Mutations in a nanobody designed against a copper amine oxidase-like N-terminal domain-containing protein

The nanobody covers a patch of the target made up of two short strands and the turn between them, the edge of a helix, and a strand and loop near the C-terminus. This surface combines exposed backbone and small polar side chains with a hydrophobic area around a tryptophan, flanked by an arginine and a glutamate. The target is a copper amine oxidase-like N-terminal domain-containing protein from a bioreactor metagenome, and the sequence may represent just one of its domains. All structures and binding effects described here are computed rather than measured.

Target sequence: MLKRKIIITIGATTMTAGTDTVTLDAPAYINADSYTMLPVRAIAESFGATVTWDAASKTVTVLSGQRIISMTIGSKTMYINGTPVAMNTAAAITSDRTFLPVRDLANALGISAINWTEASGTVTLN

Starting nanobody (VHH): QVQLQESGGGLEQAGDSLRLSCAASGLTDSIFAMGWFRQAPGKEREFVAYIIWFGGRTYYTNSVKGRFTISRDNAKNTVYLQMNSLKPEDTAVYYCARKDDLSGPLTESNAAYWGQGTQVTVSS

A model of the two together, with the target as the first chain:
């Protein structure tokens, strides 16, 4: 897994991944239950992960190094190498893109440092 | 060091209004949400209202909807609770709470910082 600094701002159409600028198909947002929701594919692929989607089961699978992560839309449970991990809000589709809560996505990808900057609405993942 | 300073409590008659203020200091660029809880004598502390600092979305417990309004002044790092149409059951110590954890609702269990409380007493 590549180690990179992600800088993503609520509502923005791009994010920074290390020195790269990545175009987002759908921006990060704060959902109705106050959870900060991040785009799974854009962030996972920025770390070199492979992301696949199965429309029949509405399931996203992320392959990141030795990790196999699966999440089903509407479920509050994701799986990391087959182990269930509970989430406080469900995986969601917004604008045809899968979103997870920030802490659950960070856990899935092994990201240990999360920072919030209130003035700009910016999340930093290391 | 993070501190929350409440002010504005007092003795009021039913039907009156009161405005509470809570000024935050310390690490104010990390505030995610601020809000108010209250504890009546002999009862558990209960949620009243909170506001998400970025964007200003507000949330209320049912018993105060339409009577209480939460707002914030980002420049002063201050949250306000405007309490209109006060009732005797609003009598409580009101606590300011702050969450810096960047995701999720403000709850009693996830609040990182608390004020010392300000007494509101509403007589009939």
């Amino acid at each position: 897994m590549l180690k990179r600094k992600i800088i993503i701002t609520i509502g923005a159409t791009t994010m920074t991944a290390g020195t790269d600028t990545v175009t987002l198909d759908a921006p990060a947002y704060i959902n109705a239950d106050s959870y900060t929701m991040l785009p799974v594919r854009a962030i996972a692929e920025s770390f070199g992960a492979t992301v696949t989607w199965d429309a029949a089961s509405k399931t996203v699978t992320v392959l990141s190094g030795q990790r196999i992560i699966s999440m089903t839309i509407g479920s509050k449970t994701m799986y990391i190498n087959g182990t269930p991990v509970a989430m406080n809000t469900a995986a969601a589709i917004t604008s045809d893109r899968t979103f997870l809560p920030v802490r659950d996505l960070a856990n899935a990808l092994g990201i240990s440092a999360i920072n919030w900057t209130e003035a700009s609405g910016t999340v930093t993942l290391n | 060091q993070v501190q929350l300073q409440e002010s504005g409590g007092g003795l009021e008659q039913a039907g009156d209004s009161l405005r509470l203020s809570c000024a935050a200091s310390g690490l104010t660029d990390s505030i995610f949400a601020m809000g108010w809880f209250r504890q009546a004598p002999g009862k558990e502390r209960e949620f009243v209202a909170y506001i998400i600092w970025f964007g200003g979305r507000t949330y209320y417990t049912n018993s105060v909807k339409g009577r209480f309004t939460i707002s914030r002044d980002n420049a002063k790092n201050t949250v306000y609770l405007q309490m209109n149409s006060l009732k005797p059951e609003d009598t409580a110590v009101y606590y300011c709470a702050r969450k810096d954890d960047l995701s999720g609702p403000l709850t009693e269990s996830n609040a990182a910082y608390w004020g010392q409380g300000t007494q509101v007493t509403v007589s009939s």

Numbering is sequential along each chain and follows no antibody scheme. Target residues are labelled as such, and all others belong to the nanobody. In the starting model, F32 of CDR1, F54 of CDR2 and L102 of CDR3 gather around target W116, while Y50, R57 and Y59 of CDR2 hydrogen-bond to the turn region spanning target N31 to S34. Each mutant is made from, and compared with, the best design so far, called the baseline.

1. The P105→E mutant is predicted to bind the target far worse than the starting design. P105, in CDR3, rests against target Y35, and with glutamate there the nanobody cannot be placed reliably on the target. Proline offers a compact nonpolar ring and restricts the backbone, so losing either property may be responsible. The baseline is unchanged.

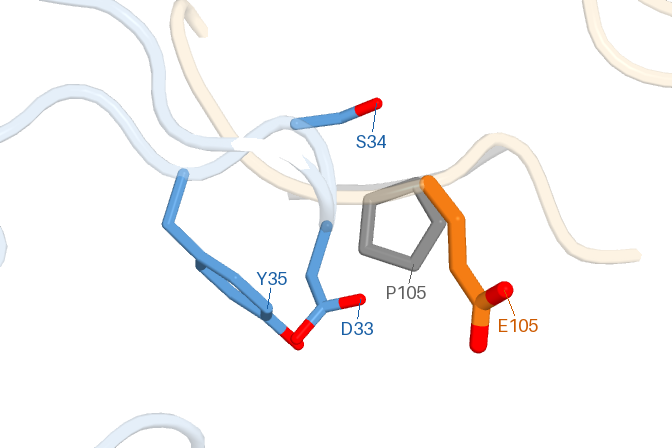
P105→E overlaid on the baseline pose, with the old side chain in gray, the new one in orange and target D33, S34 and Y35 in blue. These views use one predicted model apiece and draw its polar contacts as dashes; the text follows the consensus of the predictions, so the two can differ.

2. G104→Q against the baseline gives a large predicted binding advantage to the baseline. G104, in CDR3, forms a main-chain hydrogen bond with the backbone of target S34, whereas the mutant has no dependable binding geometry. Such a close approach may leave little room for a side chain, and glycine is retained.

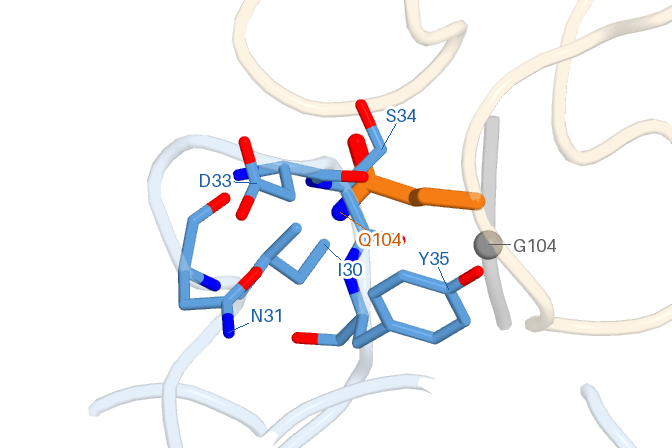
G104→Q overlaid on the baseline pose, near target I30, N31, D33, S34 and Y35.

3. S30→A can be called neutral for predicted binding. Serine and alanine at this CDR1 position both only graze target W116, which suggests that the hydroxyl contributes little. The mutation is not carried forward.

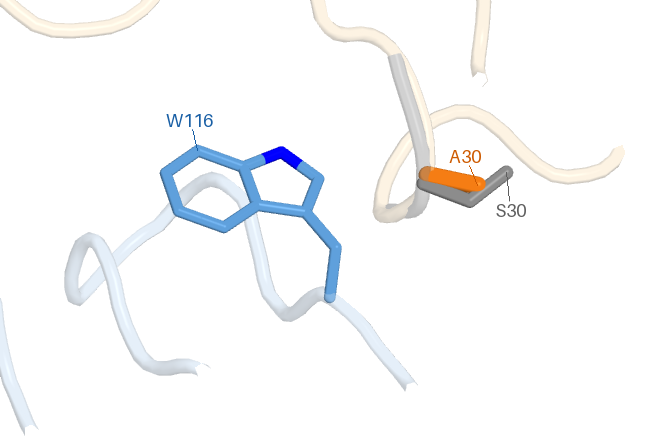
S30→A beside target W116.

4. As far as modelled binding goes, G104→I is strongly detrimental and is discarded. The backbone pairing of glycine with target S34 gives way to an uncertain placement of the whole nanobody. Isoleucine is bulky and β-branched, and may be unable to adopt the conformation that glycine allows.

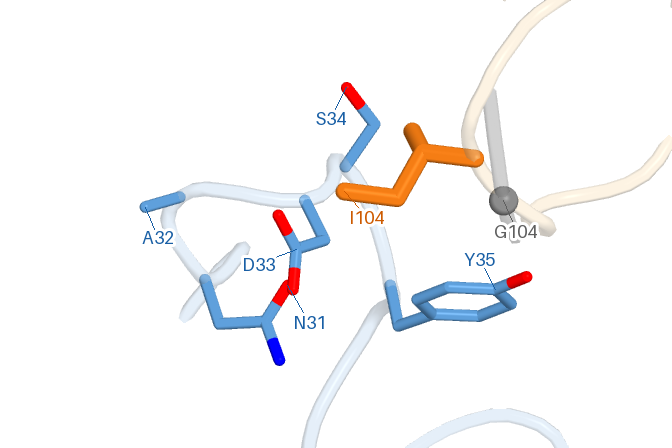
G104→I superimposed on the baseline pose, with target N31 through Y35.

5. The D29→Y mutant is expected to bind about as well as the baseline, which stays in place. This CDR1 residue hydrogen-bonds to target E118 backbone to backbone, before and after the mutation. A bond that uses neither side chain plausibly tolerates the exchange of a small acid for an aromatic ring.

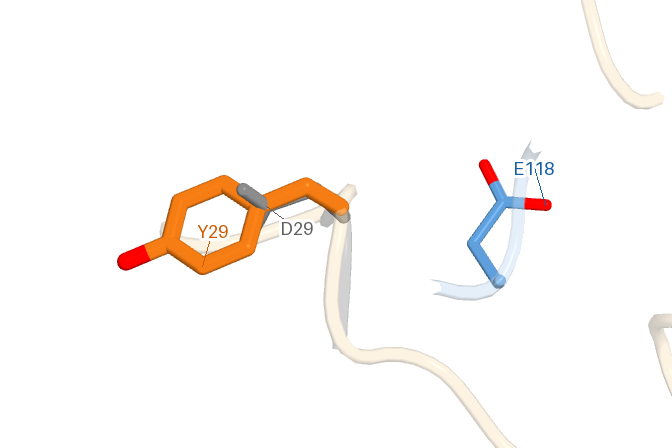
D29→Y beside target E118.

6. D101→Q against the baseline is a tie in predicted binding. D101, in CDR3, forms a salt bridge with target R103, which the neutral glutamine scarcely reaches. The hydrogen bond from the L102 backbone to target T36 also disappears. The contacts do not explain why these losses cost so little. D101 is kept.

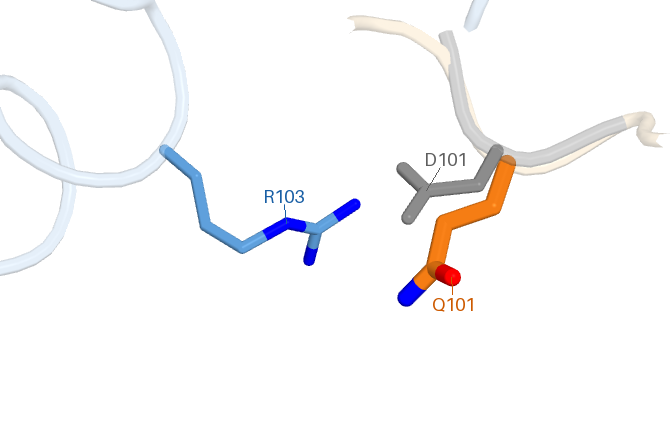
D101→Q beside target R103.

7. F54→N counts as neutral for computed binding and is not adopted. F54, in CDR2, lies against target I10, W116, S120 and G121, while the smaller, polar asparagine keeps only target W116. The wider coverage of the ring thus appears dispensable in this background.

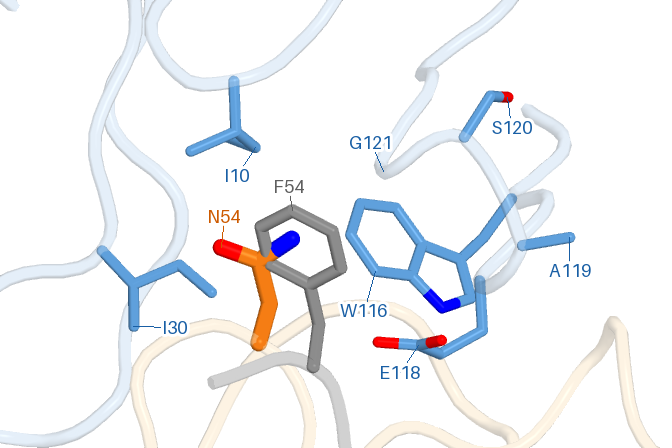
F54→N among target I10, I30, W116 and E118 through G121.

8. For predicted binding, P105→W is highly detrimental, and proline stays. Tryptophan could in principle stack on target Y35, where proline sits, but no credible complex emerges. As with glutamate, the loop may have lost a shape that depends on proline.

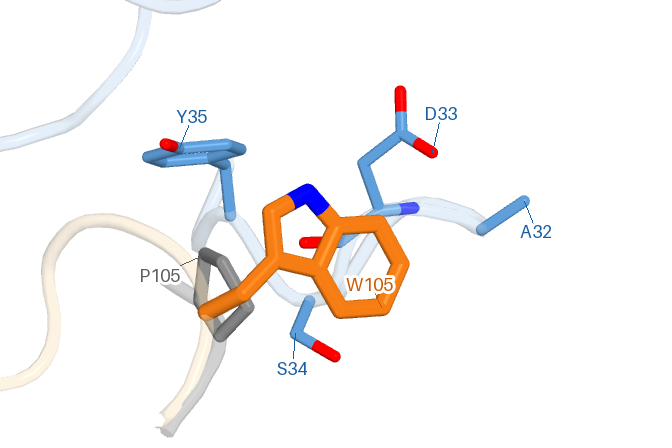
P105→W overlaid on the baseline pose, with target A32 through Y35.

9. The G104→L mutant is predicted to bind far more weakly and is set aside. Its position on the target is too uncertain to show whether the backbone bond to target S34 survives. Leucine lacks the β-branch of isoleucine, so branching alone is unlikely to be the difficulty.

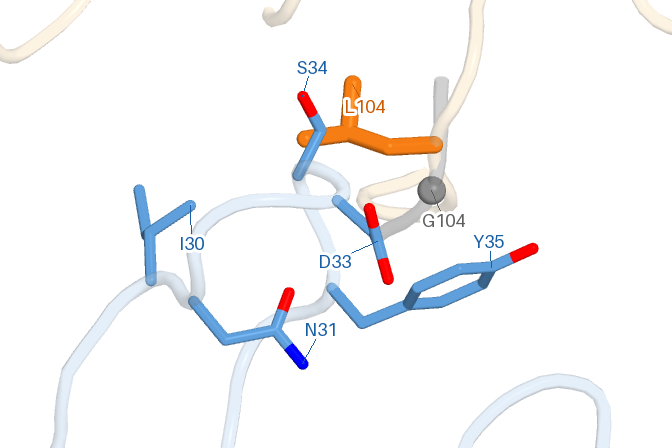
G104→L placed on the baseline pose, near target I30, N31, D33, S34 and Y35.

10. Between P105→F and the baseline, modelled binding favors the baseline by a wide margin. The contact of proline with target Y35 is again replaced by an unresolved interface. Since an acid and both aromatics fare alike, the size or backbone constraint of proline probably matters more than hydrophobicity alone. P105 remains.

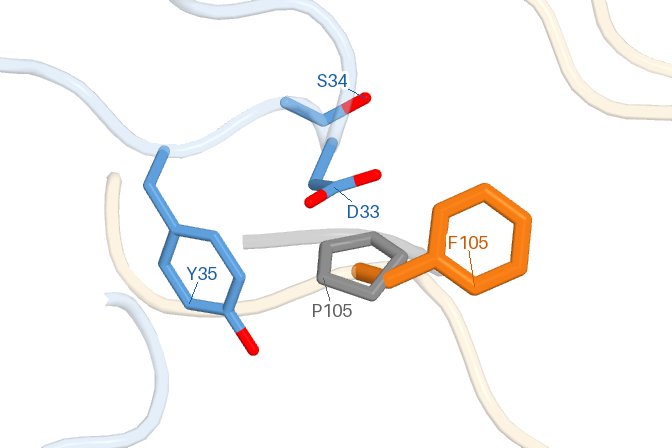
P105→F superimposed on the baseline pose, with target D33, S34 and Y35.

11. W53→F ranks as a winner, with a large gain in predicted binding. Both rings at this CDR2 position lean on target E118, but in the mutant the framework residue R72 also forms a salt bridge with that glutamate. The smaller ring may let the charged pair approach while preserving the packing. This mutant becomes the baseline.

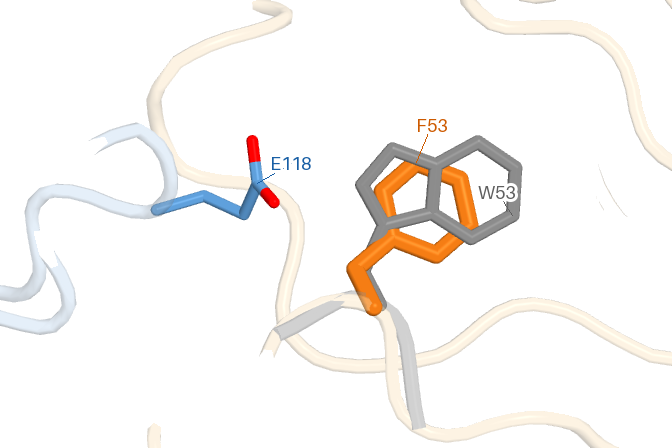
W53→F beside target E118.

12. In terms of expected binding, G104→W is severely detrimental relative to the new baseline and is dropped. Where glycine pairs with the backbone of target S34, tryptophan yields no trustworthy arrangement. Polar, aliphatic and aromatic replacements all behave alike, consistent with a need for the small size or conformational freedom of glycine.

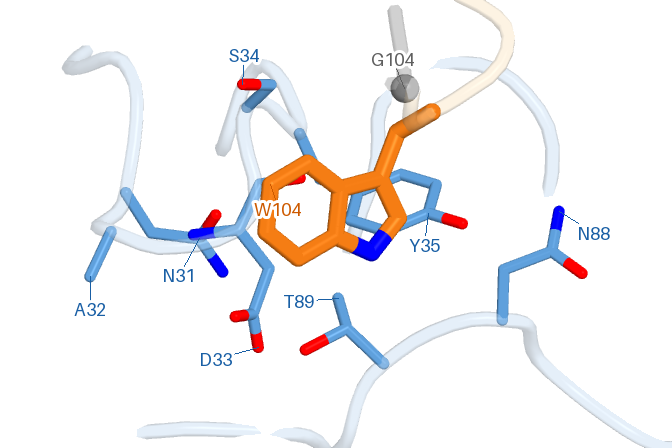
G104→W overlaid on the baseline pose, with target N31 through Y35, N88 and T89.

13. The F54→W mutant and the baseline are predicted to bind about equally. Tryptophan keeps the contacts with target I10, W116, S120 and G121 and extends to target I30. Together with the asparagine result, this suggests that the amount of packing here has little influence. F54 is retained.

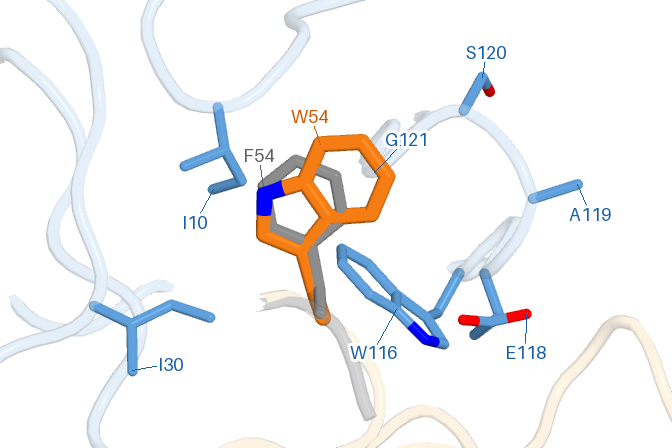
F54→W among target I10, I30, W116 and E118 through G121.

14. L102→F against the baseline leaves the predicted binding advantage with the baseline. In the current model, L102 of CDR3 hydrogen-bonds through its backbone to target T36 and nestles against target T36, V102, I114 and W116. Phenylalanine keeps the bond and most of the packing, but trades its packing against target T36 for target R103. The larger, flat ring may fit this site less well, and it is not kept.

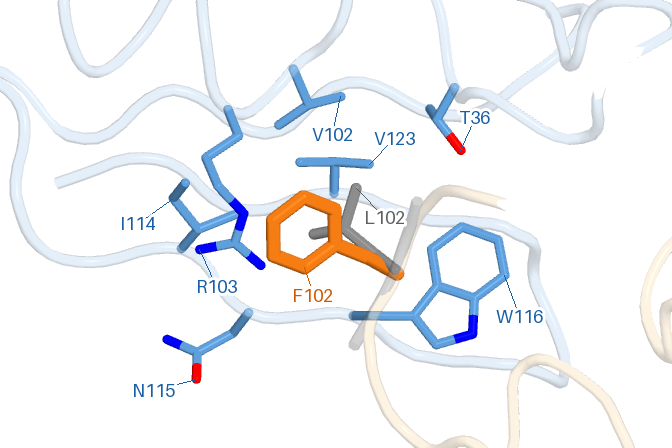
L102→F among target T36, V102, R103, I114, W116 and V123.

15. S30→L is best described as neutral for modelled binding, and the baseline stands. Leucine, like serine and alanine, makes only glancing contact with target W116. The position seems too peripheral for added hydrophobic bulk to help.

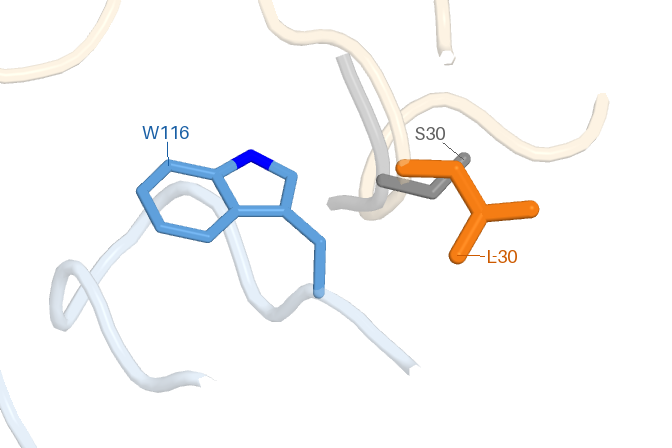
S30→L beside target W116.

16. As far as predicted binding goes, L102→P is strongly beneficial. Proline stays against target I114 and W116 but gives up the packing of leucine against target T36 and V102. Its backbone keeps the existing hydrogen bond to target T36 and now also bonds to the main chain of that residue. Proline has no amide hydrogen to donate, so its ring may instead hold the loop with the carbonyl well placed as an acceptor. The mutation joins W53→F in the baseline.

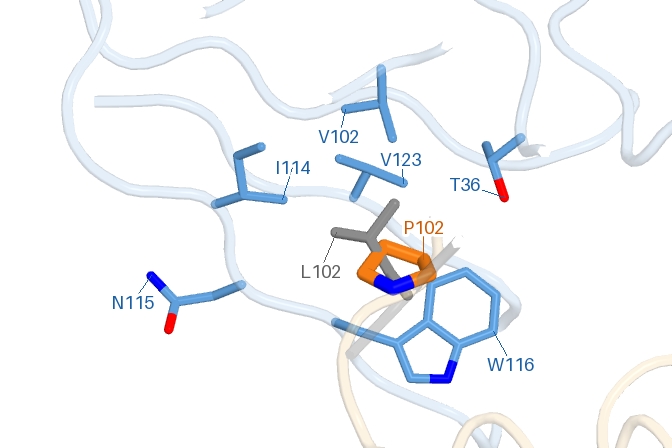
L102→P among target T36, V102, I114, W116 and V123.

17. The F53→D mutant is expected to bind far worse than the baseline and is rejected. Aspartate still contacts target E118, but places a negative charge beside another, and repulsion is a plausible cause. Elsewhere in CDR2, R57 gains a hydrogen bond to the backbone of target I30, while Y50 and Y59 lose their packing against target S34 and A32, respectively. These shifts may also contribute.

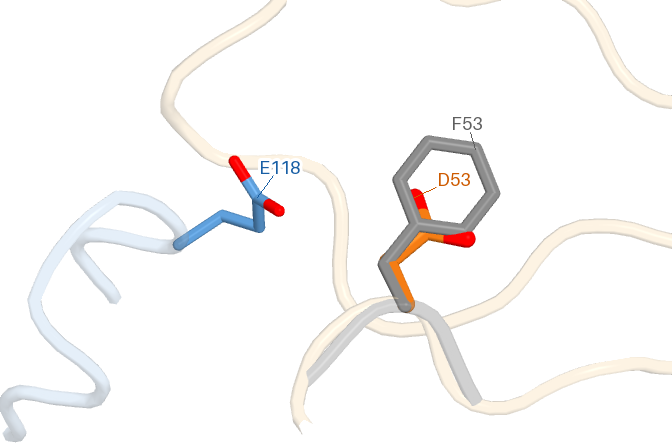
F53→D beside target E118.

The best design overall is W53→F/L102→P. It is predicted to bind far better than the starting nanobody, and its interface is modelled with confidence.

Final nanobody: QVQLQESGGGLEQAGDSLRLSCAASGLTDSIFAMGWFRQAPGKEREFVAYIIFFGGRTYYTNSVKGRFTISRDNAKNTVYLQMNSLKPEDTAVYYCARKDDPSGPLTESNAAYWGQGTQVTVSS

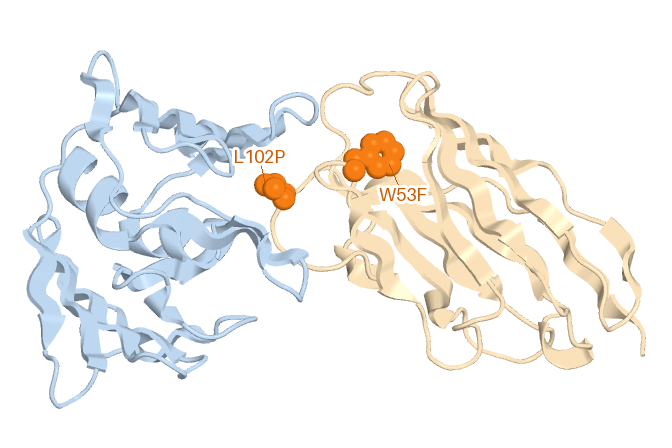
The final complex, with the target in pale blue, the nanobody in pale orange and the W53→F/L102→P side chains as orange spheres.

The predictions favor a binder whose CDR3 backbone lies closely along target S34 to T36. This calls for proline at 102, bonded to target T36 and touching target I114 and W116, glycine at 104 against target S34, and proline at 105 against target Y35. At target E118, they favor phenylalanine over tryptophan at 53, with R72 supplying the opposite charge. The final interface also retains I31 and F32 at target W116, and Y50, I52, R57 and Y59 around the target turn, although none of these is tested by mutation.

Positions 29, 30, 54 and 101 accept the replacements tried without clear predicted gain or loss, so a change in contacts is not by itself a guide to the outcome. The changes to avoid are a medium or large side chain at 104, an acidic or aromatic replacement for P105, a bulky ring at 102, and a negative charge at 53.